A protein surface that mixes grease and charge poses an awkward chemical problem. A binder has to cover the hydrophobic side chains closely, yet any polar group it pulls out of water along the way needs a new partner. Our target, a putative pre-16S rRNA nuclease from the Patescibacteria group, offers such a surface: helices bearing leucine, alanine and phenylalanine, next to strands and loops dotted with charged residues.

The target sequence: MRILAIDYGQKKVGVALATSQLAEPYKVIRFTSSKTLVKELGKIIEEEQIEKLIIGVSEGKIGEESKRFGEKLKIQFKLPLSFQDETLTTQEAQKLSFEAGIKRKKRKKLEDAFSAALILQAYLDSK

The starting design, a 75-residue minibinder: NSLTPAQEEFIKKGRNAIFAGMAKAIPVVNELDKKAKGPKDKKKVDDLADALIKLFREPMKKLDKVMNKMLELNQ

Predicted structure:
């Protein structure tokens, strides 16, 4: 099953892909509007023949925005969607995040794609 | 249809080594971003980050192919 995971942010999203059991960091999408973000994701979904979406969800307002964004994508692309709680990742994913110095509020550049890959790997490991 | 325990350990260690490599690159990129002056330098840091994402994607793809070959041979 080809799965796309999205770590949603207001100005950037991290994207990861799995074609079997291993999550690949895929891309960071930098955007100024929701329309251009959805268009970029649509190209990836088509090109990679995505069959399922995973949306990482944190606490607070950004988590609520992530849920609303995910519901939009589900309707737009008519794909199955699951939310992955970022606080319920595996011990290994938590260890790698700690070693990387990843902080929830100040994700930058490379961190977004890495976080998306860890979210997707936690989902895959839970199945 | 499944990996042996030794095969699982090998795949998991390989995966975690790739993630650890990417984790070590993060502070390097972040330091370059802090030093970047103006939009053109910020774009160069973005381009570097994009290149590193591609760099770490490839070994994960190869490890996935190795895992799938192990699964085929286990049948």
């Amino acid at each position: 099953m080809r799965i796309l995971a999205i770590d949603y942010g207001q100005k950037k999203v991290g994207v990861a892909l799995a074609t079997s059991q291993l999550a690949e960091p895929y891309k960071v999408i930098r955007f100024t509007s929701s329309k251009t973000l959805v268009k970029e994701l649509g190209k990836i979904i088509e090109e990679e023949q995505i069959e399922k979406l995973i949306i990482g969800v944190s606490e607070g307002k950004i988590g609520e925005e992530s849920k609303r964004f995910g519901e939009k994508l589900k309707i737009q692309f008519k794909l199955p969607l699951s939310f992955q709680d970022e606080t319920l990742t595996t011990q290994e994913a938590q260890k790698l995040s700690f070693e990387a110095g990843i902080k929830r509020k100040k994700r930058k550049k490379l961190e977004d794609a890495f976080s998306a890959a860890l979210i997707l790997q936690a989902y895959l490991d839970s199945k | 249809n499944s990996l042996t325990p030794a095969q699982e350990e090998f795949i998991k260690k390989g995966r975690n080594a790739i993630f650890a490599g990417m984790a070590k690159a993060i502070p390097v990129v972040n330091e370059l971003d802090k030093k970047a002056k103006g939009p053109k330098d910020k774009k160069k840091v973005d381009d570097l980050a994009d290149a590193l994402i591609k760099l770490f994607r490839e070994p994960m793809k190869k490890l996935d192919k190795v895992m799938n070959k192990m699964l085929e041979l286990n049948q």

Every structure and outcome here is computed, with designs judged at their predicted interfaces, and nothing is measured.

The binder meets the target with two helices. Helix 1 lies mainly against the target's helices, while helix 2 runs along a strand and the neighbouring loops. Each mutant is built on the best design so far, the incumbent, and compared with it. Swaps always refer to binder residues.

Does p.Lys42Leu + p.Asp50Lys + p.Ile53Leu gain or lose affinity relative to the starting design?

Result: It loses predicted affinity. All three swaps are in helix 2. Asp50 gives up its salt bridge to target Arg30, and the lysine replacing it finds no steady partner. Leu53 keeps isoleucine's contacts with target Pro25, Leu110 and Ala113 but misses Tyr26 and Lys27. Position 42 hardly reaches the target to begin with. Both the charge reversal and the poorer packing are plausible costs, though this mutant cannot separate them.

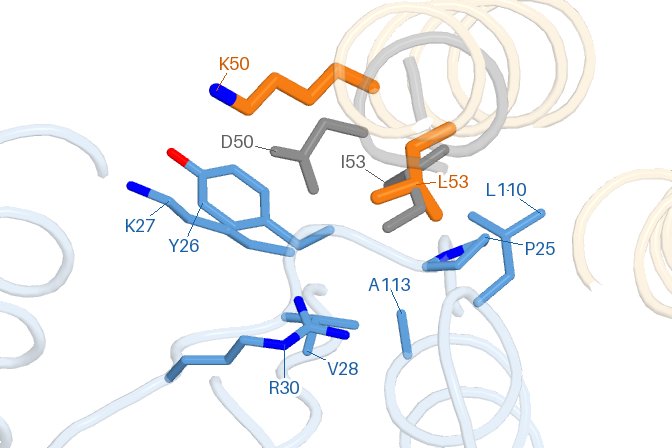
The binder's p.Ile53Leu and p.Asp50Lys swaps near target Tyr26, Lys27, Arg30 and Leu110, with old side chains in gray, new ones in orange and target residues in blue. The close-ups each come from a single predicted structure, whose polar contacts are dashed; the discussion ignores those that don't recur across predictions.

Is p.Ile53Phe going to bind the target worse?

Result: Yes, far worse in the prediction. The ring keeps all of isoleucine's partners and adds target Val28. Elsewhere, though, binder Met22 loses target Ala113, binder Leu52 loses target Leu110, and binder Asp64 drops its hydrogen bond to target Thr19. Despite a new salt bridge from binder Arg15 to target Glu92, the pattern suggests a side chain bulky enough to unseat its neighbours.

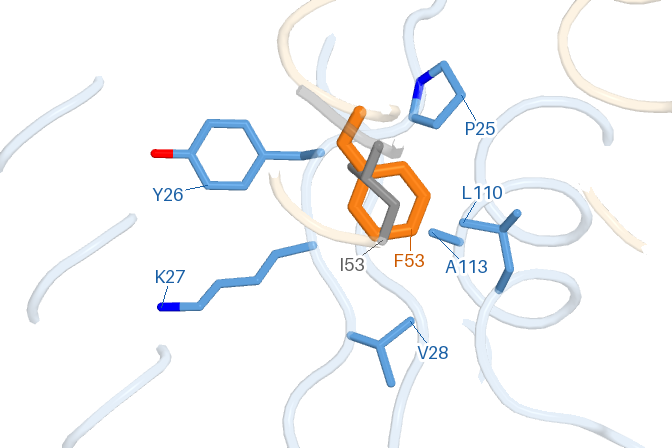
The p.Ile53Phe swap beside target Pro25, Tyr26, Val28 and Leu110.

True or false: p.Asn16Ala strengthens binding.

Result: False; predicted binding gets weaker. Asn16, in helix 1, rests against target Glu92, whereas alanine makes no steady contact. Its binder neighbour Arg15 also loses touch with target Leu22. A polar amide probably suits the edge of a carboxylate better than a short methyl group does.

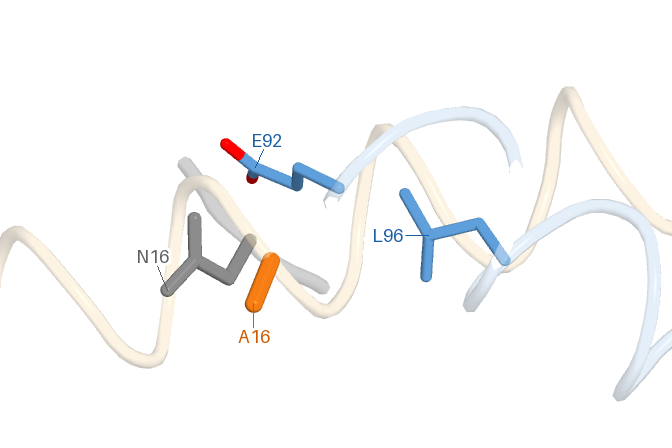
The p.Asn16Ala swap with target Glu92 and Leu96.

Does p.Phe19Tyr + p.Lys42Glu + p.Phe56Trp reduce binding?

Result: Yes, it reduces modelled binding. Phe19, in helix 1, sits among target Leu96, Phe114, Ala117, Leu118 and Gln121. Tyrosine adds hydrogen bonds to target Gln121 and the backbone of target Ala23, but loses Ala117. In helix 2, Glu42 and Trp56 have no steady contacts where their predecessors had only glancing ones. Burying a hydroxyl may cost more than its hydrogen bonds repay, but the blame could lie with any of the three swaps.

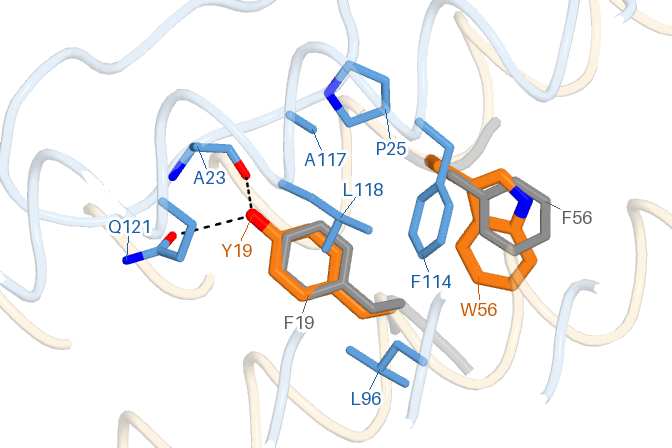
The p.Phe19Tyr and p.Phe56Trp swaps with target Ala23, Pro25, Phe114 and Gln121.

Can you tell whether p.Ile53Arg gains or loses affinity against the incumbent?

Result: It is predicted to lose affinity. Arginine still lies along target Pro25, Tyr26, Lys27 and Ala113, and even hydrogen-bonds to the Tyr26 backbone, but it lets go of target Leu110. Taken with the leucine and phenylalanine mutants, this suggests that isoleucine's compact, branched shape suits the gap between the target's strand and helix.

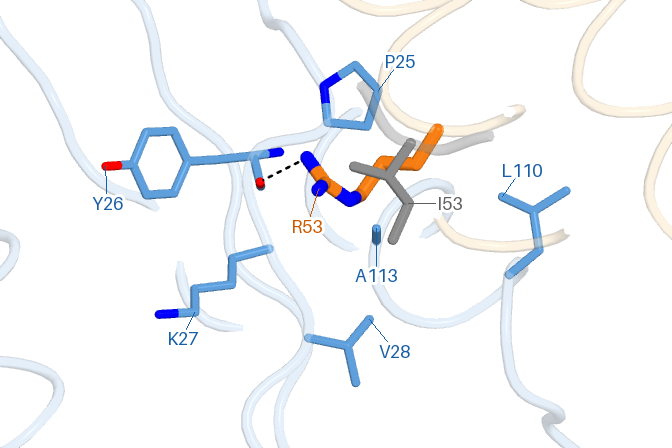
The p.Ile53Arg swap with target Tyr26, Lys27, Leu110 and Ala113.

Will p.Asp64Asn bind the target worse?

Result: No, it is expected to bind better, and it becomes the incumbent. Asp64, late in helix 2, hydrogen-bonds to Thr19 and Ser20 in a target loop. Asparagine keeps Ser20 and the packing against target Leu22, and trades Thr19 for hydrogen bonds to target Glu24 and the Leu22 backbone. Binder Met67 also gains contact with Leu22. The likely advantage is that an amide can donate hydrogen bonds as well as accept them, and brings no negative charge close to Glu24.

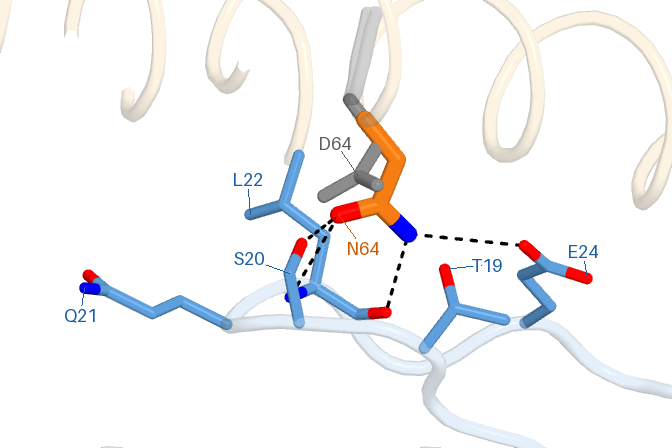
The p.Asp64Asn swap with target Thr19, Ser20, Leu22 and Glu24.

True or false: p.Phe19Asp tightens binding.

Result: False; computed binding weakens. Aspartate still touches target Leu96 and Phe114 but no longer reaches Ala117, Leu118 or Gln121, and binder Asn16, Met22 and Val45 each lose a contact too. A small, charged group presumably leaves this greasy pocket underfilled while paying to shed its water. As with tyrosine, added polarity here accompanies a poorer design.

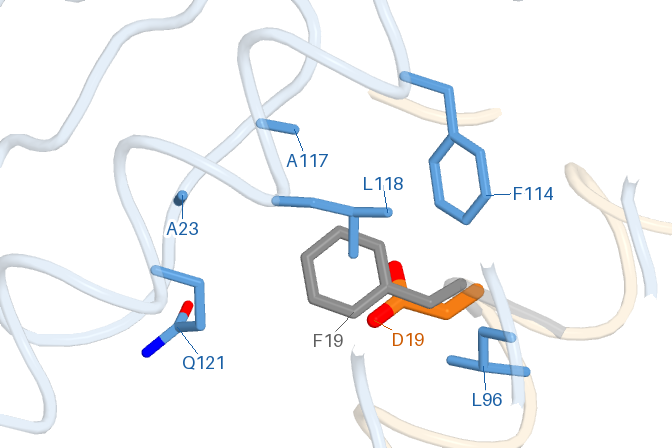
The p.Phe19Asp swap among target Leu96, Phe114, Ala117, Leu118 and Gln121.

Does p.Gly21Ser reduce binding to the target?

Result: No, predicted binding holds, and the incumbent stays. Neither glycine nor serine at this helix 1 position has a steady contact with the target, so the added hydroxyl appears to have nothing to help or hinder at the interface.

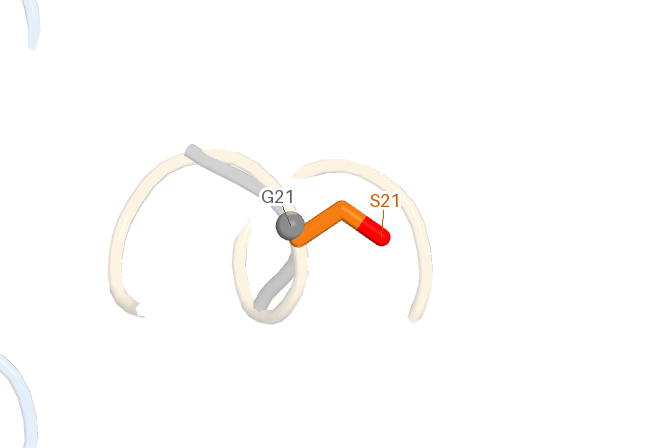
The p.Gly21Ser swap, with no target residue close enough to be drawn.

Which way does affinity move with p.Ile53Leu + p.Phe56Leu + p.Arg57Phe?

Result: Predicted affinity falls sharply. Leu53 again misses the target's Tyr26 and Lys27, and also Val28, which isoleucine reaches in this incumbent. Leu56 loses a faint brush with target Pro25. Phe57 still packs against target Glu24 and Pro25, but gives up Tyr26 and arginine's salt bridges to target Glu24 and Glu48. Helix 2 seems to loosen its hold on the strand in two places at once, although no single swap can be charged with the loss.

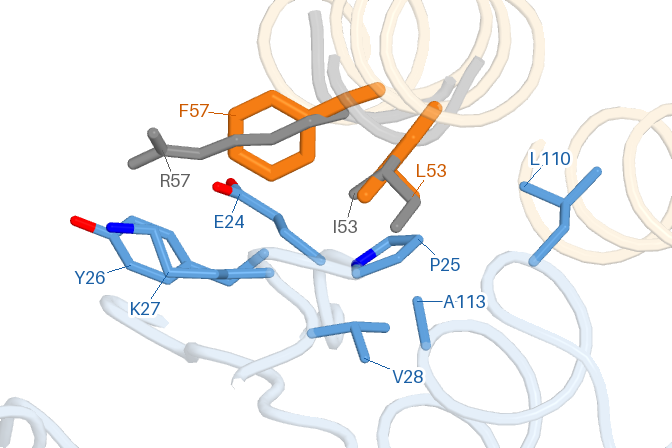
The p.Ile53Leu and p.Arg57Phe swaps along target Glu24, Pro25, Tyr26 and Lys27.

Is p.Arg57His + p.Pro59Lys + p.Met67Arg going to bind worse?

Result: No, better by prediction, and all three swaps join Asn64 in the new incumbent. His57 exchanges arginine's salt bridges for hydrogen bonds to target Glu24 and the backbone of target Pro25, while staying against Tyr26. Position 59 has no steady target contact either way, but removing a proline may make helix 2 more regular. Arg67 keeps methionine's contact with target Gln21 and loses Leu22. Farther off, binder Asp50 gains a salt bridge to target Lys109 as binder Asp33 loses one. The gain belongs to the trio, since none is tested alone.

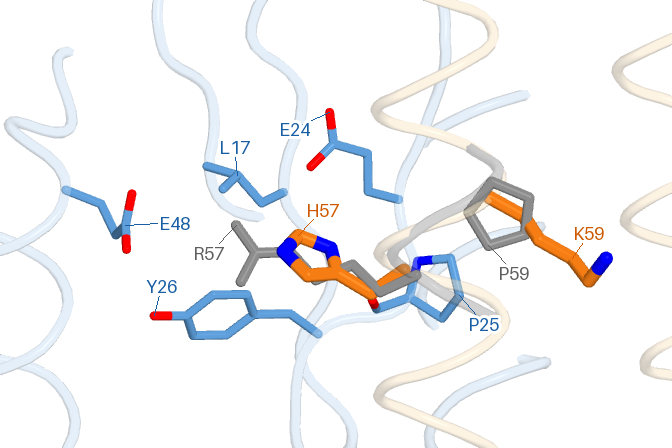
The p.Arg57His and p.Pro59Lys swaps with target Glu24, Pro25, Tyr26 and Glu48.

True or false: p.Ala25Leu improves binding.

Result: False; modelled binding is essentially unchanged, so the swap is not kept. Ala25, in helix 1, only grazes target Leu110, and leucine does no more. Extra hydrophobic bulk presumably earns little unless it points into the target.

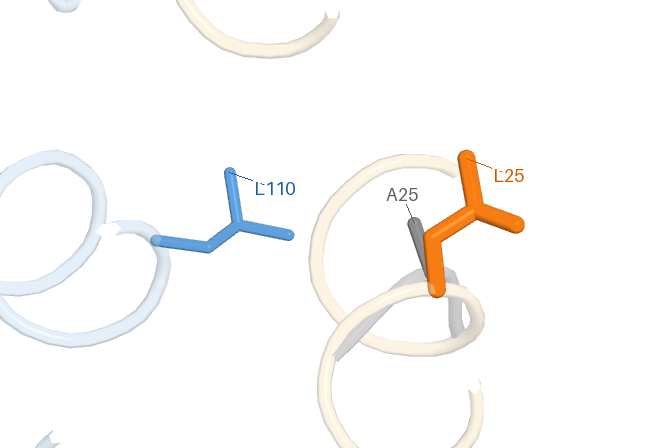
The p.Ala25Leu swap near target Leu110.

Does p.Arg67Lys weaken binding?

Result: No, computed binding stays about level, and arginine remains. Arg67 packs against target Gln21, while lysine makes only light contact with target Ser20, Gln21 and Leu22. This end of helix 2 does not seem to depend on the guanidinium group.

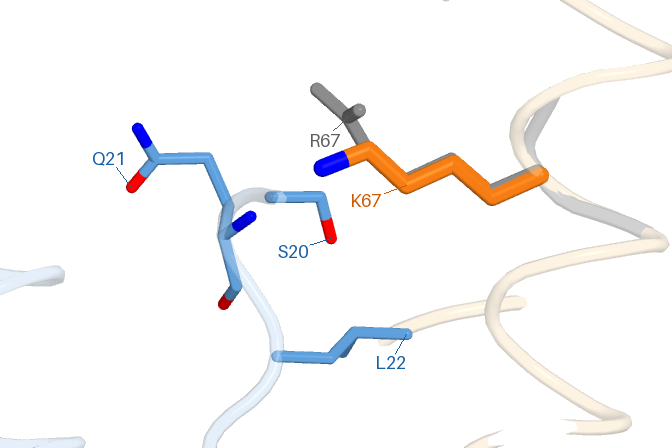
The p.Arg67Lys swap beside target Ser20, Gln21 and Leu22.

Would p.Asp46Tyr gain or lose affinity relative to the incumbent?

Result: It is expected to lose affinity. Asp46, in helix 2, forms salt bridges with both Arg30 and Lys109 of the target. Tyrosine packs against the same two residues but cannot balance their charge. Between two positive side chains, a carboxylate is apparently worth more than an aromatic surface.

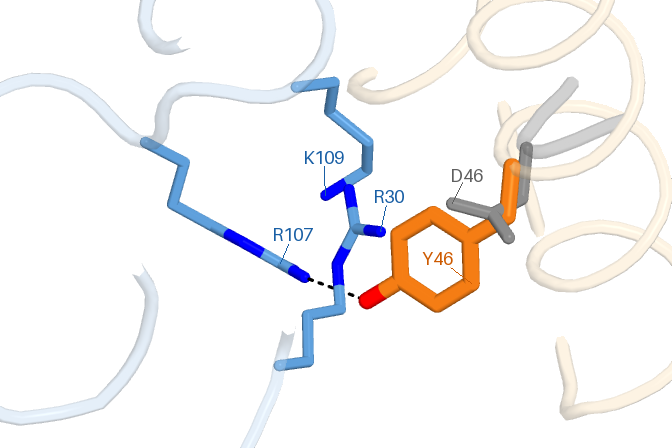
The p.Asp46Tyr swap with target Arg30, Arg107 and Lys109.

Is p.Pro27Val going to bind the target worse?

Result: No, about equally in the model, and the proline stays. Valine turns a marginal helix 1 contact with target Ala100 into steady packing, while binder Ala23 loses contact with target Phe114. The two changes may offset each other.

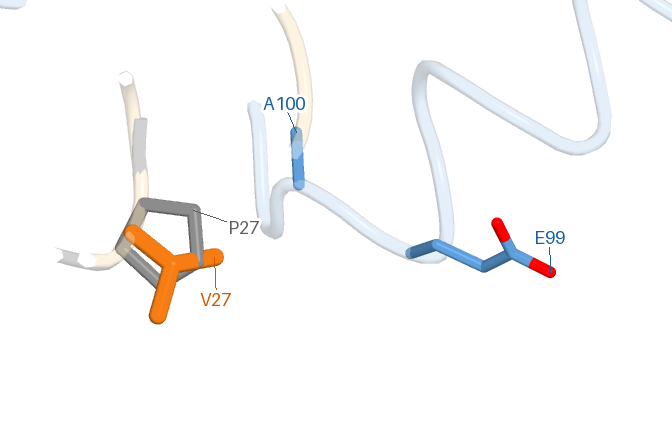
The p.Pro27Val swap near target Glu99 and Ala100.

True or false: p.Ala25Thr strengthens binding.

Result: False; predicted binding hardly moves, and alanine is retained. Threonine, like alanine and leucine, just skims target Leu110. With small, hydrophobic and polar residues faring alike, this position looks peripheral.

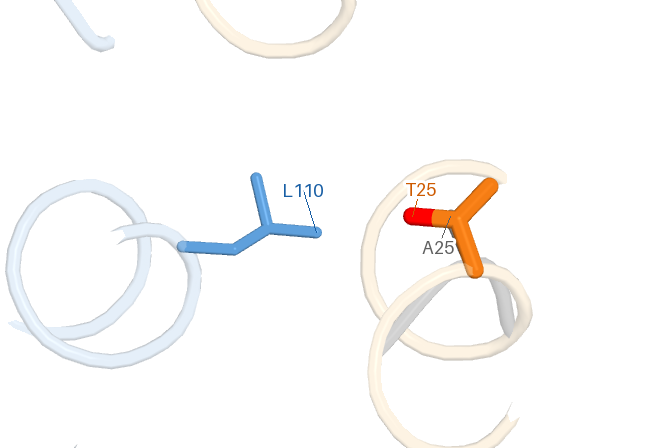
The p.Ala25Thr swap near target Leu110.

Does p.Leu52Ala reduce binding?

Result: No, binding holds in the prediction, and the incumbent is unchanged. Leucine and alanine both pack against target Leu110 from helix 2, which suggests that the part of the side chain nearest the backbone supplies the useful contact.

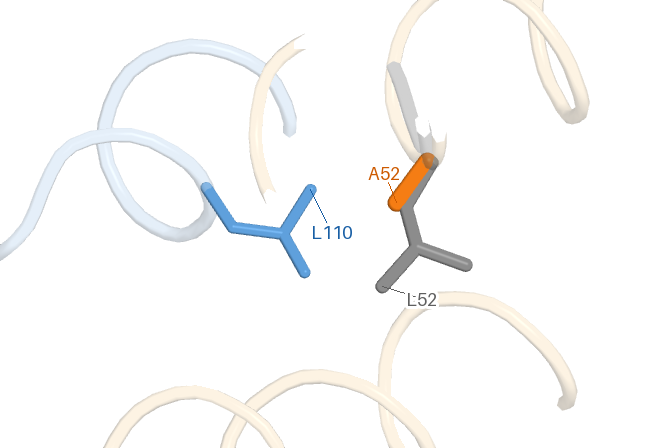
The p.Leu52Ala swap against target Leu110.

The best design overall is p.Arg57His + p.Pro59Lys + p.Asp64Asn + p.Met67Arg. Its interface is predicted with confidence, and its computed binding is far better than that of the starting design.

The final sequence: NSLTPAQEEFIKKGRNAIFAGMAKAIPVVNELDKKAKGPKDKKKVDDLADALIKLFHEKMKKLNKVRNKMLELNQ

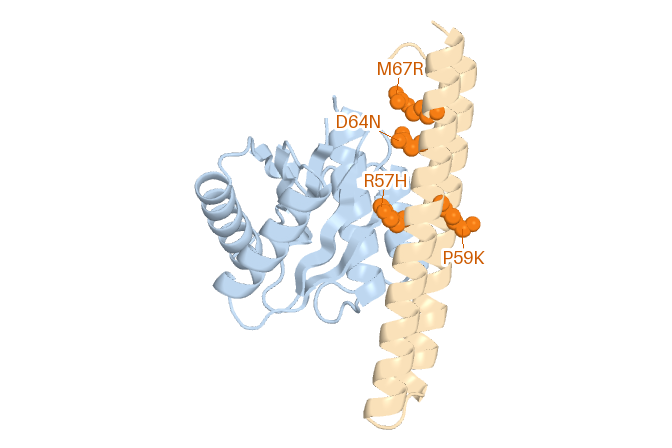
The final complex, with the target in pale blue, the binder in pale orange and side chains that differ from the start as orange spheres.

So what does this target want? The predictions favor a hydrophobic centre with well-matched polar partners around it. On binder helix 1, Phe19 fills the pocket lined by target Phe114, Ala117 and Leu118, and polar Asn16 meets target Glu92. Binder Met22 and Ile26 extend the packing over target Leu110 and Phe114, and binder Arg15 pairs with target Asp125, though these three are never varied.

On helix 2, the predictions favor isoleucine's shape at position 53 and a negative charge at 46, facing target Arg30 and Lys109, with binder Asp50 also pairing with Lys109. Near target Glu24 and the loop before it, they prefer hydrogen-bond donors: asparagine at 64 on its own evidence, and histidine at 57 as part of a group. Binder positions 21, 25, 27, 52 and 67 tolerate the single swaps tried.

The models argue against charge at 19, a bulky ring or arginine at 53, and removing the amide at 16 or the acid at 46. Above all, they discourage adding a contact or hydrogen bond at the expense of a side chain that already fits.